# A helical minibinder against a Cyanobacteriota/Melainabacteria ATPase

## The starting design and its site

The starting design was a 74-residue helical minibinder that laid two helices against an ATPase from the Cyanobacteriota/Melainabacteria group. The target sequence may represent one domain of that protein. All structures and outcomes here were computed by a structure prediction model, and none was measured.

Target sequence: MKIVIPSAEGKLCGHFGHCEYFTFVDANPETKEILNIEKRIPEEGISCQSANWIASQGANVVLAGGMGGRPMAIFAQNGVKIVAGCPELEIEDVVSQFLNSTLETGENACGGEHHHCHGHHHGEHHCHG

Starting binder sequence: SQYRRRRRRRIIRRFIDQFEEMMEDVIEETGNNKEIMRRAIETYKEYVEFQVKDEEALREILRRVEELAAELLQ

Structure prediction before any mutation:
């Protein structure tokens, strides 16, 4: 299983398109073991369009804080599972809690009050839900 | 309570609006590809199951999503 986490300073970053890098974690969901942890940055830079690149890297699930509608649509059409509202924990902690089904999530900040990008028509970088 | 019923209705509307907007994007980008649409619908249902804590709201959201999905997939 390949888990991807928008990251900053070794922690989950609360904003999908404004993180410093993406952490790629290989894990065994049966044994709950973390097998590999790797930082990656797309050559084109980090933006809401990074969702396409993440899917192309073979991601199975994304653990995120806030995620806007555009990345969500891209992940959904590629069958990448979405877990939003994740707390800004250290990477190994958030992944361990996810693997052990103990991760508690809040609302998707970008999906909460503003799930739509339609009202403003600036969908590239908006967290309008 | 009346407050809880209002909050529940807002949550339901929020997730249904989000689903509709997401599916508009999926259809536009993939040219009404039914296989990709089914994948997106299933992924969204899993997302909602993770996000929505109110069980009554969750059941209604999933019911409405399945209803809309049936229309989209015909």

The binder's first helix ran along a target helix bearing Arg70, Met72, Ala73, Ala76 and Gln77, and also reached target Glu107 in a nearby loop. Its second helix crossed the end of that target helix and followed the strand from Lys81 to Ala84. Each round mutated the best binder so far, called the reference, and was compared with it.

## The loop side of the site

Round 1 changed glutamate 21 to arginine in the first helix, and predicted affinity was essentially unchanged. Glu21 had no stable partner, whereas arginine reached target His114, and binder Gln18 picked up contacts with target Gly111. These peripheral additions brought no evident benefit, so the starting design remained the reference.

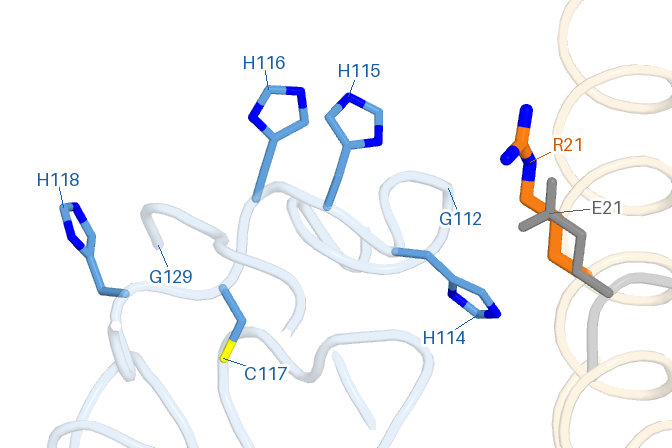
Glutamate 21 to arginine near target His114, with the old side chain in gray, the new one in orange and target residues in blue. In every panel, a dashed line is a polar contact in that particular model; the discussion ignores those that don't recur across predictions.

In round 2, glutamine 51 to phenylalanine, in the second helix, made predicted affinity far lower. Gln51 had rested against target Ala84 and hydrogen-bonded to its backbone, while the variant could not be placed with confidence. A phenyl ring is bulkier and cannot make that bond, and either difference may have mattered.

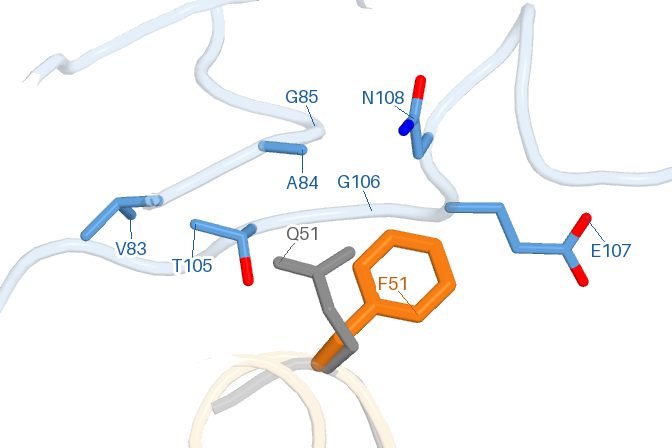
Glutamine 51 to phenylalanine, laid onto the earlier design's pose, near target Val83, Ala84 and Gly85.

Round 3, arginine 7 to lysine in the first helix, ranked level with the reference. The salt bridge from Arg7 to target Glu107 disappeared even though the positive charge remained, and binder Phe50 gained a contact with target Phe98. The bridge appeared dispensable, but the mutation was not kept.

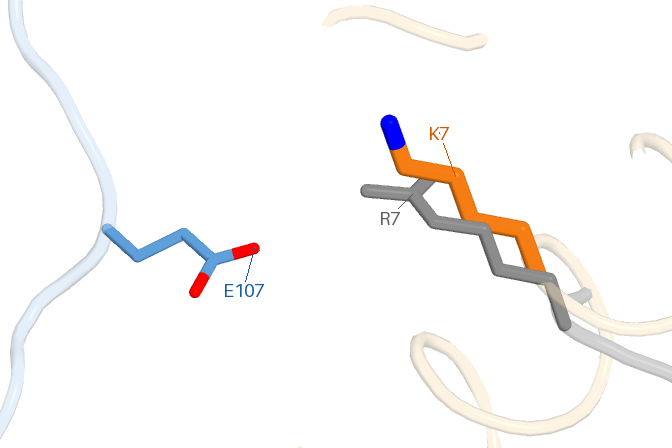
Arginine 7 to lysine beside target Glu107.

Round 4 changed arginine 7 to isoleucine, again with little effect on predicted affinity. Isoleucine removed the charge altogether and found no lasting target contact. Exposed salt bridges often contribute little because water competes for both partners, which could explain this tolerance.

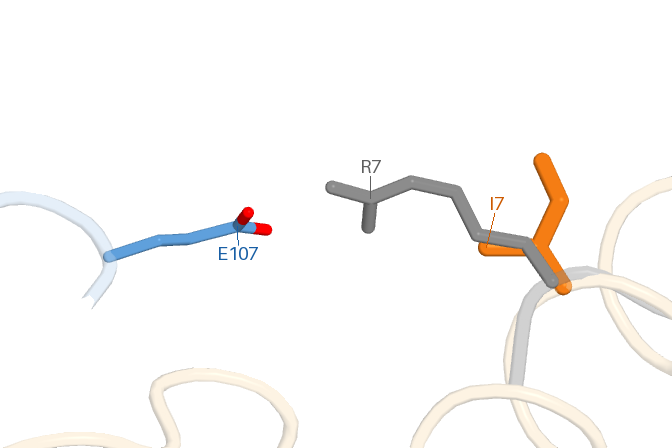
Arginine 7 to isoleucine beside target Glu107.

## The target helix and its neighbours

Round 5 replaced methionine 22 with glutamine, and the design ranked far lower. From the first helix, Met22 had covered target Ala73 and Ala76; with glutamine, the model found no reliable binding arrangement. The two side chains are similar in length, which suggested that this alanine patch needed a nonpolar partner.

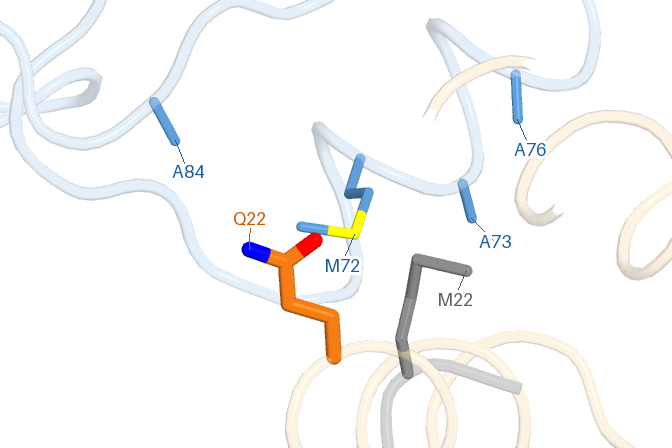
Methionine 22 to glutamine near target Met72, Ala73 and Ala76.

Round 6 combined glutamate 29 to lysine with lysine 53 to methionine, and predicted affinity was much lower. Glu29, in the first helix, had formed a salt bridge with target Arg70 and a hydrogen bond with target Gln77. Lysine instead put a positive charge near that arginine. In the loop after the second helix, Met53 only grazed target Thr105, to which Lys53 had hydrogen-bonded. Both repulsion and lost bonds were plausible causes, and the round could not separate them.

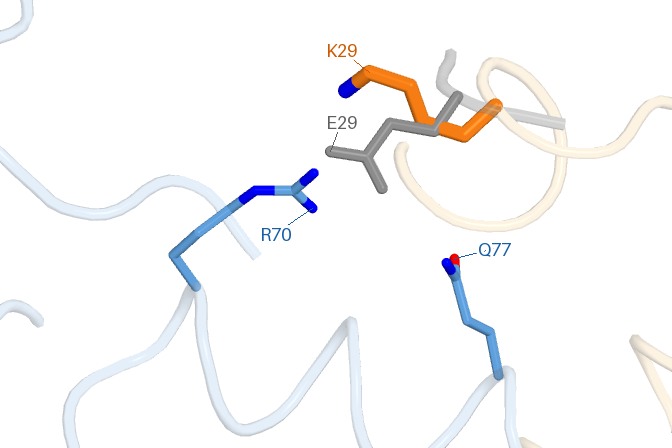
Glutamate 29 to lysine near target Arg70 and Gln77.

With tyrosine 47 to glutamate in round 7, the design ranked far below the reference. Tyr47, in the second helix, had lain against target Met72 and Ile82 while hydrogen-bonding to target Asn108. The variant's placement was uncertain, probably because a charged carboxylate could not stand in for a ring on this nonpolar surface.

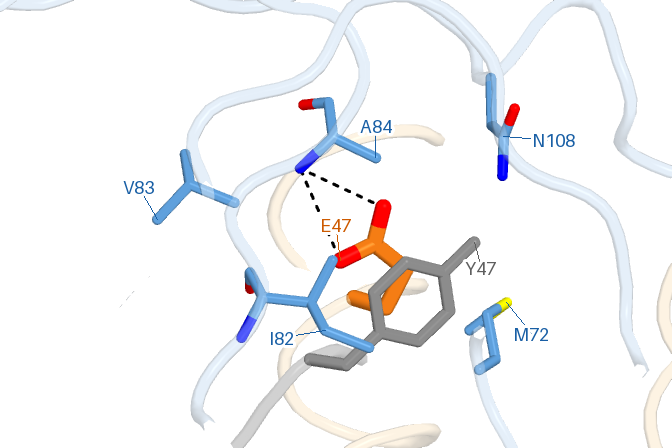
Tyrosine 47 to glutamate near target Met72, Ile82 and Asn108.

Round 8 paired arginine 14 to lysine with isoleucine 36 to valine, leaving predicted affinity about the same. Position 14, in the first helix, gave up its salt bridge to target Glu107 and merely brushed target Asn108. Val36, in the second helix, still met target Gln77 as isoleucine had. A second bridge to Glu107 thus seemed expendable, at least in this pairing. Neither mutation was retained.

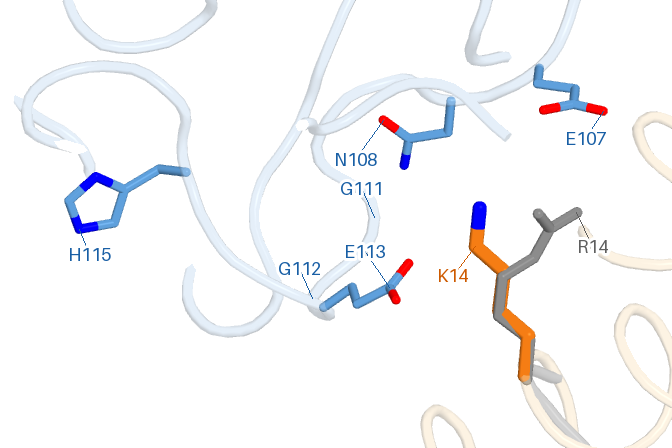
Arginine 14 to lysine near target Glu107 and Asn108.

Round 9, tyrosine 47 to valine, gave a far lower predicted affinity. Once more, no dependable model of the complex emerged. Valine is nonpolar but short, and lacks the hydroxyl that could reach target Asn108. Together with round 7, this implied that the position needed tyrosine's size, its hydrogen bond or both.

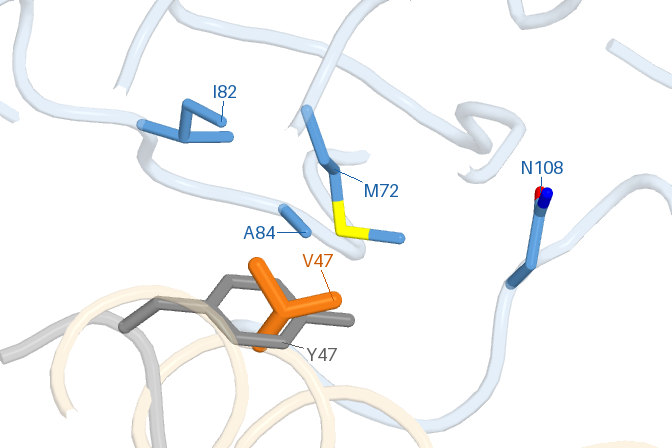
Tyrosine 47 to valine near target Met72, Ile82 and Asn108.

## Polar contacts around the site

Round 10 introduced glutamine 18 to tyrosine and arginine 39 to lysine, and the pair ranked far lower. Gln18, in the first helix, had touched target Met72. Tyrosine kept that contact, added target Gly111 and hydrogen-bonded to the backbone of target Met67 and Gly68, while binder Met22 also reached Met72. In the second helix, Lys39 stayed against target Asn78 and Gly79 and touched Gln77, but lost arginine's hydrogen bond to the Gln77 backbone. The contacts did not readily explain so large a drop, and neither mutation was tested alone.

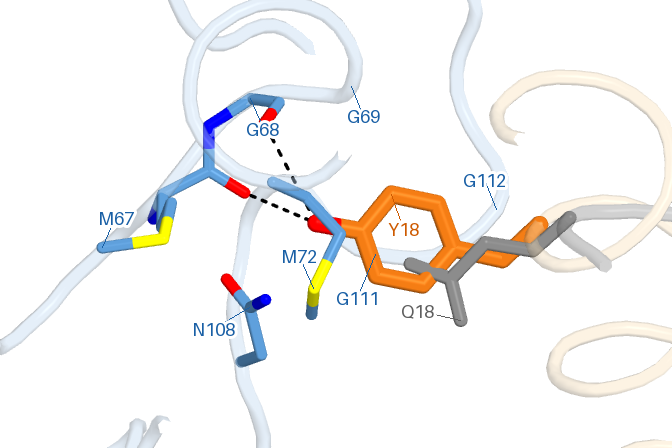
Glutamine 18 to tyrosine near target Met67, Gly68, Met72 and Gly111.

In round 11, glutamine 51 became aspartate, and predicted affinity was again far lower. The model could not settle on a position for the binder. Aspartate is shorter, negatively charged and unable to donate a hydrogen bond from its side chain. Since phenylalanine had also fared poorly, the likely requirement was glutamine's neutral amide at the right distance from the backbone of target Ala84.

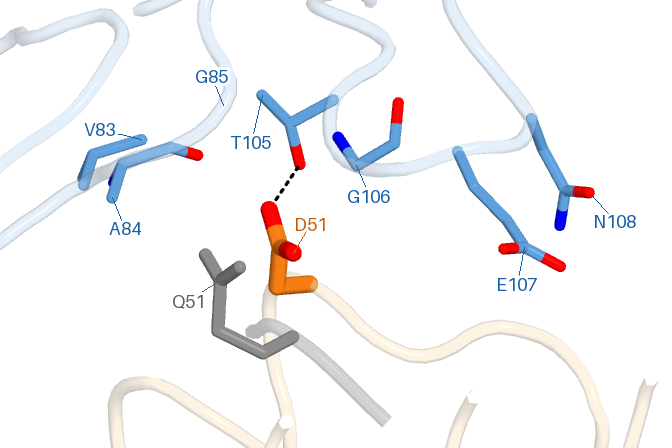
Glutamine 51 to aspartate near target Val83, Ala84 and Gly85.

Round 12 changed arginine 7 to glutamate, and the ranking hardly moved. Glutamate made no persistent contact in place of the bridge to target Glu107. Positive, nonpolar and negative replacements had now all been tolerated, suggesting that this position contributed little to the interface.

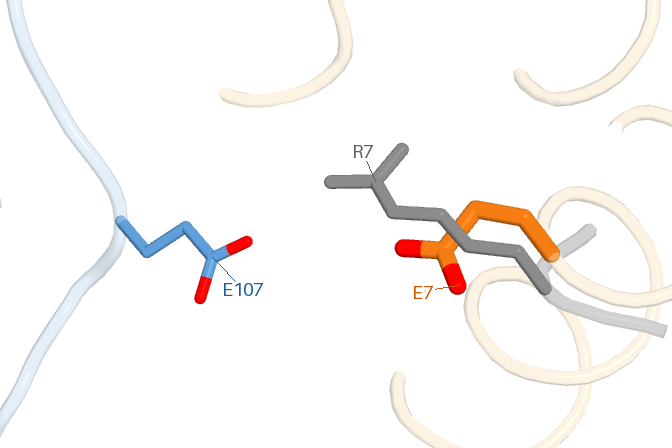
Arginine 7 to glutamate beside target Glu107.

Lysine 53 to asparagine, in round 13, ranked lower. Lys53 had hydrogen-bonded to both the backbone and the side chain of target Thr105, whereas asparagine did not engage the target consistently. Methionine in round 6 had length without a charged tip, and asparagine was polar but short, so these bonds probably required both features. The reference was still the starting design.

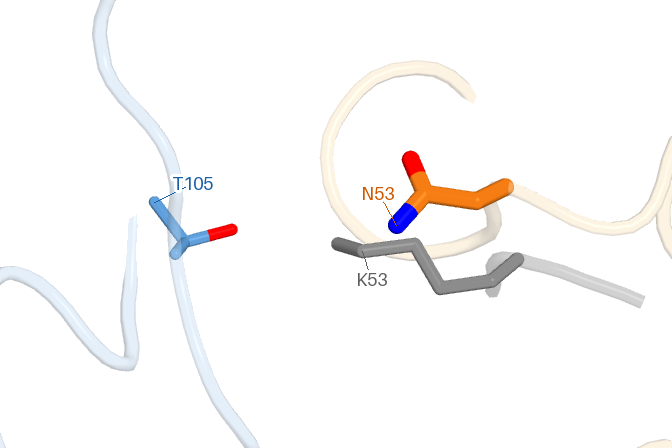
Lysine 53 to asparagine beside target Thr105.

## The surface around Ala76 and Gln77

Round 14 combined aspartate 17 to arginine with threonine 43 to valine, and predicted affinity was higher. Position 17, in the first helix, had no regular target contact before or after. Thr43, in the second helix, had touched only target Ala76, whereas valine also met Gly79, Val80 and Ile82. Binder Gln18 gained a hydrogen bond to the backbone of target Gly111, and binder Thr30 reached target Gln77.

Valine replaces threonine's hydroxyl with a methyl group while keeping its shape, which plausibly suited this nonpolar spot. An indirect contribution from Arg17 could not be excluded, however. Both mutations were carried into the new reference.

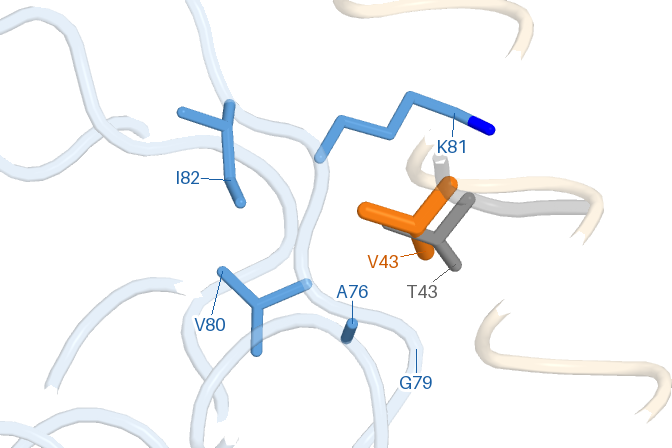
Threonine 43 to valine near target Ala76, Gly79, Val80 and Ile82.

Round 15 shortened glutamate 29 to aspartate, and the design ranked higher than the new reference. Aspartate preserved the salt bridge to target Arg70 and the hydrogen bond to target Gln77, and now also nestled against Gln77. Binder Asp25 formed its own bridge to Arg70 and touched target Ala73. The shorter acid may have allowed a closer fit while retaining the charge that lysine had reversed in round 6. This design became the reference.

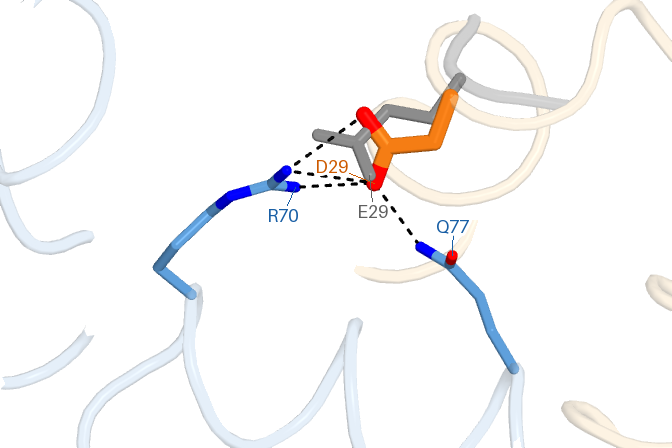
Glutamate 29 to aspartate near target Arg70 and Gln77.

In round 16, isoleucine 36 to methionine left predicted affinity roughly unchanged. Methionine, like isoleucine and valine, lay against target Gln77. Binder Ala40 gained a backbone hydrogen bond with target Ala76, but binder Gln18 lost target Met72, and binder Arg39 lost target Asn78 and its bond to the Gln77 backbone. That bond could evidently be lost without a clear penalty here, a caution against blaming it alone for round 10. Ile36 stayed.

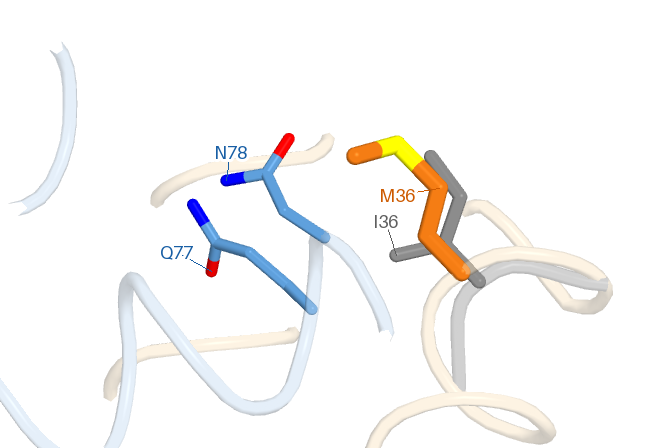
Isoleucine 36 to methionine near target Gln77 and Asn78.

Round 17 changed methionine 22 to phenylalanine and valine 43 to tyrosine, and predicted affinity was far lower. Phe22 added target Met72 to its contacts with Ala73 and Ala76. Tyr43 kept target Ala76 and Val80, reached Met72 and Phe75 and hydrogen-bonded to the Val80 backbone, but lost Gly79 and Ile82.

The binder also shifted. Its Asp25 and Glu28 made new bonds with target Arg70 and its Tyr44 met target Met72, while Asp25 left target Ala73, and Val26 and Asp29 no longer pressed against target Gln77. Two rings around target Ala76 were perhaps too bulky for the earlier fit, although their separate effects were unknown.

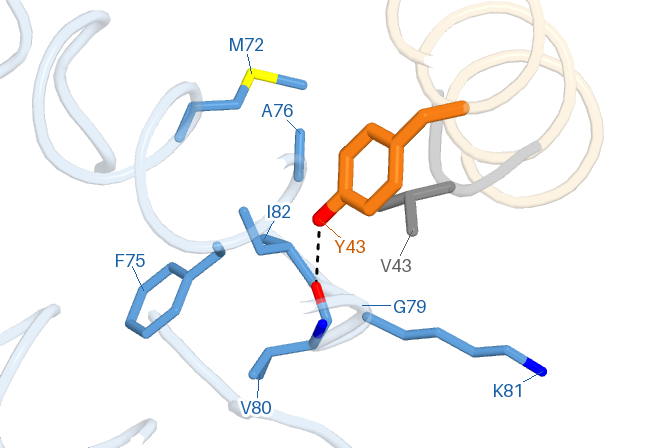
Valine 43 to tyrosine near target Met72, Phe75, Ala76, Val80 and Ile82.

## The strand at Lys81 and Val83

Round 18, phenylalanine 50 to tyrosine in the second helix, ranked alongside the reference. Both rings rested on target Val83, and both residues hydrogen-bonded through their backbone to target Thr105. The added hydroxyl found no partner, consistent with the unchanged ranking, and Phe50 was retained.

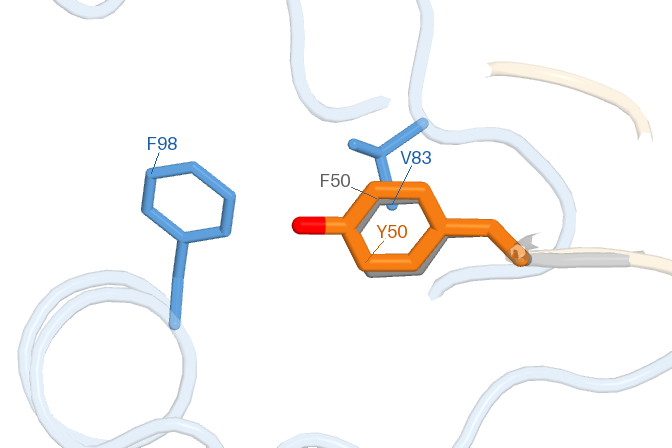
Phenylalanine 50 to tyrosine near target Val83 and Phe98.

Round 19 combined glutamate 46 to aspartate with phenylalanine 50 to valine, and predicted affinity was similar to that of the reference. In the second helix, Asp46 lost glutamate's salt bridge and made only marginal contact with target Lys81. Val50 scarcely reached target Val83 and Thr105, and binder Gln18 no longer lay against target Gly111. Tolerance of these losses suggested that neither the bridge nor the ring was essential. The reference was kept.

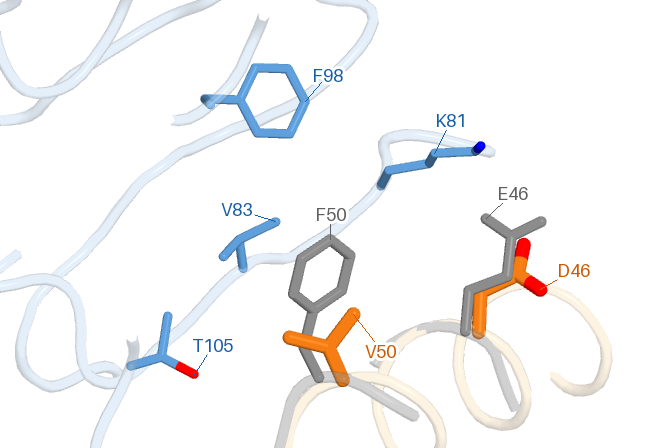
Phenylalanine 50 to valine and glutamate 46 to aspartate near target Lys81, Val83, Phe98 and Thr105.

## The resulting design and the target's preferences

The best design overall came from round 15 and carried aspartate 17 to arginine, threonine 43 to valine and glutamate 29 to aspartate. It ranked far higher than the starting design, and its interface was predicted with confidence.

Final binder sequence: SQYRRRRRRRIIRRFIRQFEEMMEDVIEDTGNNKEIMRRAIEVYKEYVEFQVKDEEALREILRRVEELAAELLQ

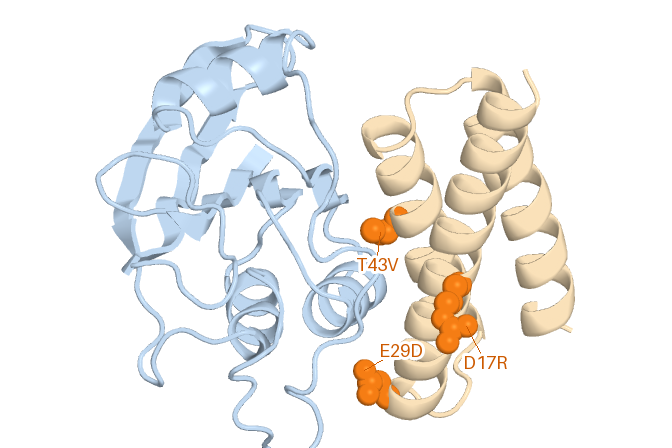
The whole final complex, with the target in pale blue, the binder in pale orange and side chains that differ from the start as orange spheres.

The predictions favored a snug nonpolar centre. It comprised binder Met22 over target Ala73 and Ala76, and binder Tyr47 spanning target Met72, Ile82 and Asn108. The compact binder Val43 sat between target Ala76 and Ile82, although it was gained only together with Arg17.

Around that centre, they favored polar side chains of the right reach: binder Gln51 at the backbone of target Ala84, binder Lys53 at target Thr105, and an acid at binder position 29, preferably aspartate, facing target Arg70 and Gln77. Binder positions 7, 14, 21, 36, 46 and 50 tolerated the replacements tried, and additional contacts did not by themselves raise predicted affinity.

The predictions argued against making binder position 22 polar, replacing Tyr47 or Gln51, and shortening Lys53. On evidence from paired mutations only, they also disfavored a positive charge facing target Arg70, aromatic rings at both binder positions 22 and 43, and binder Tyr18 combined with Lys39.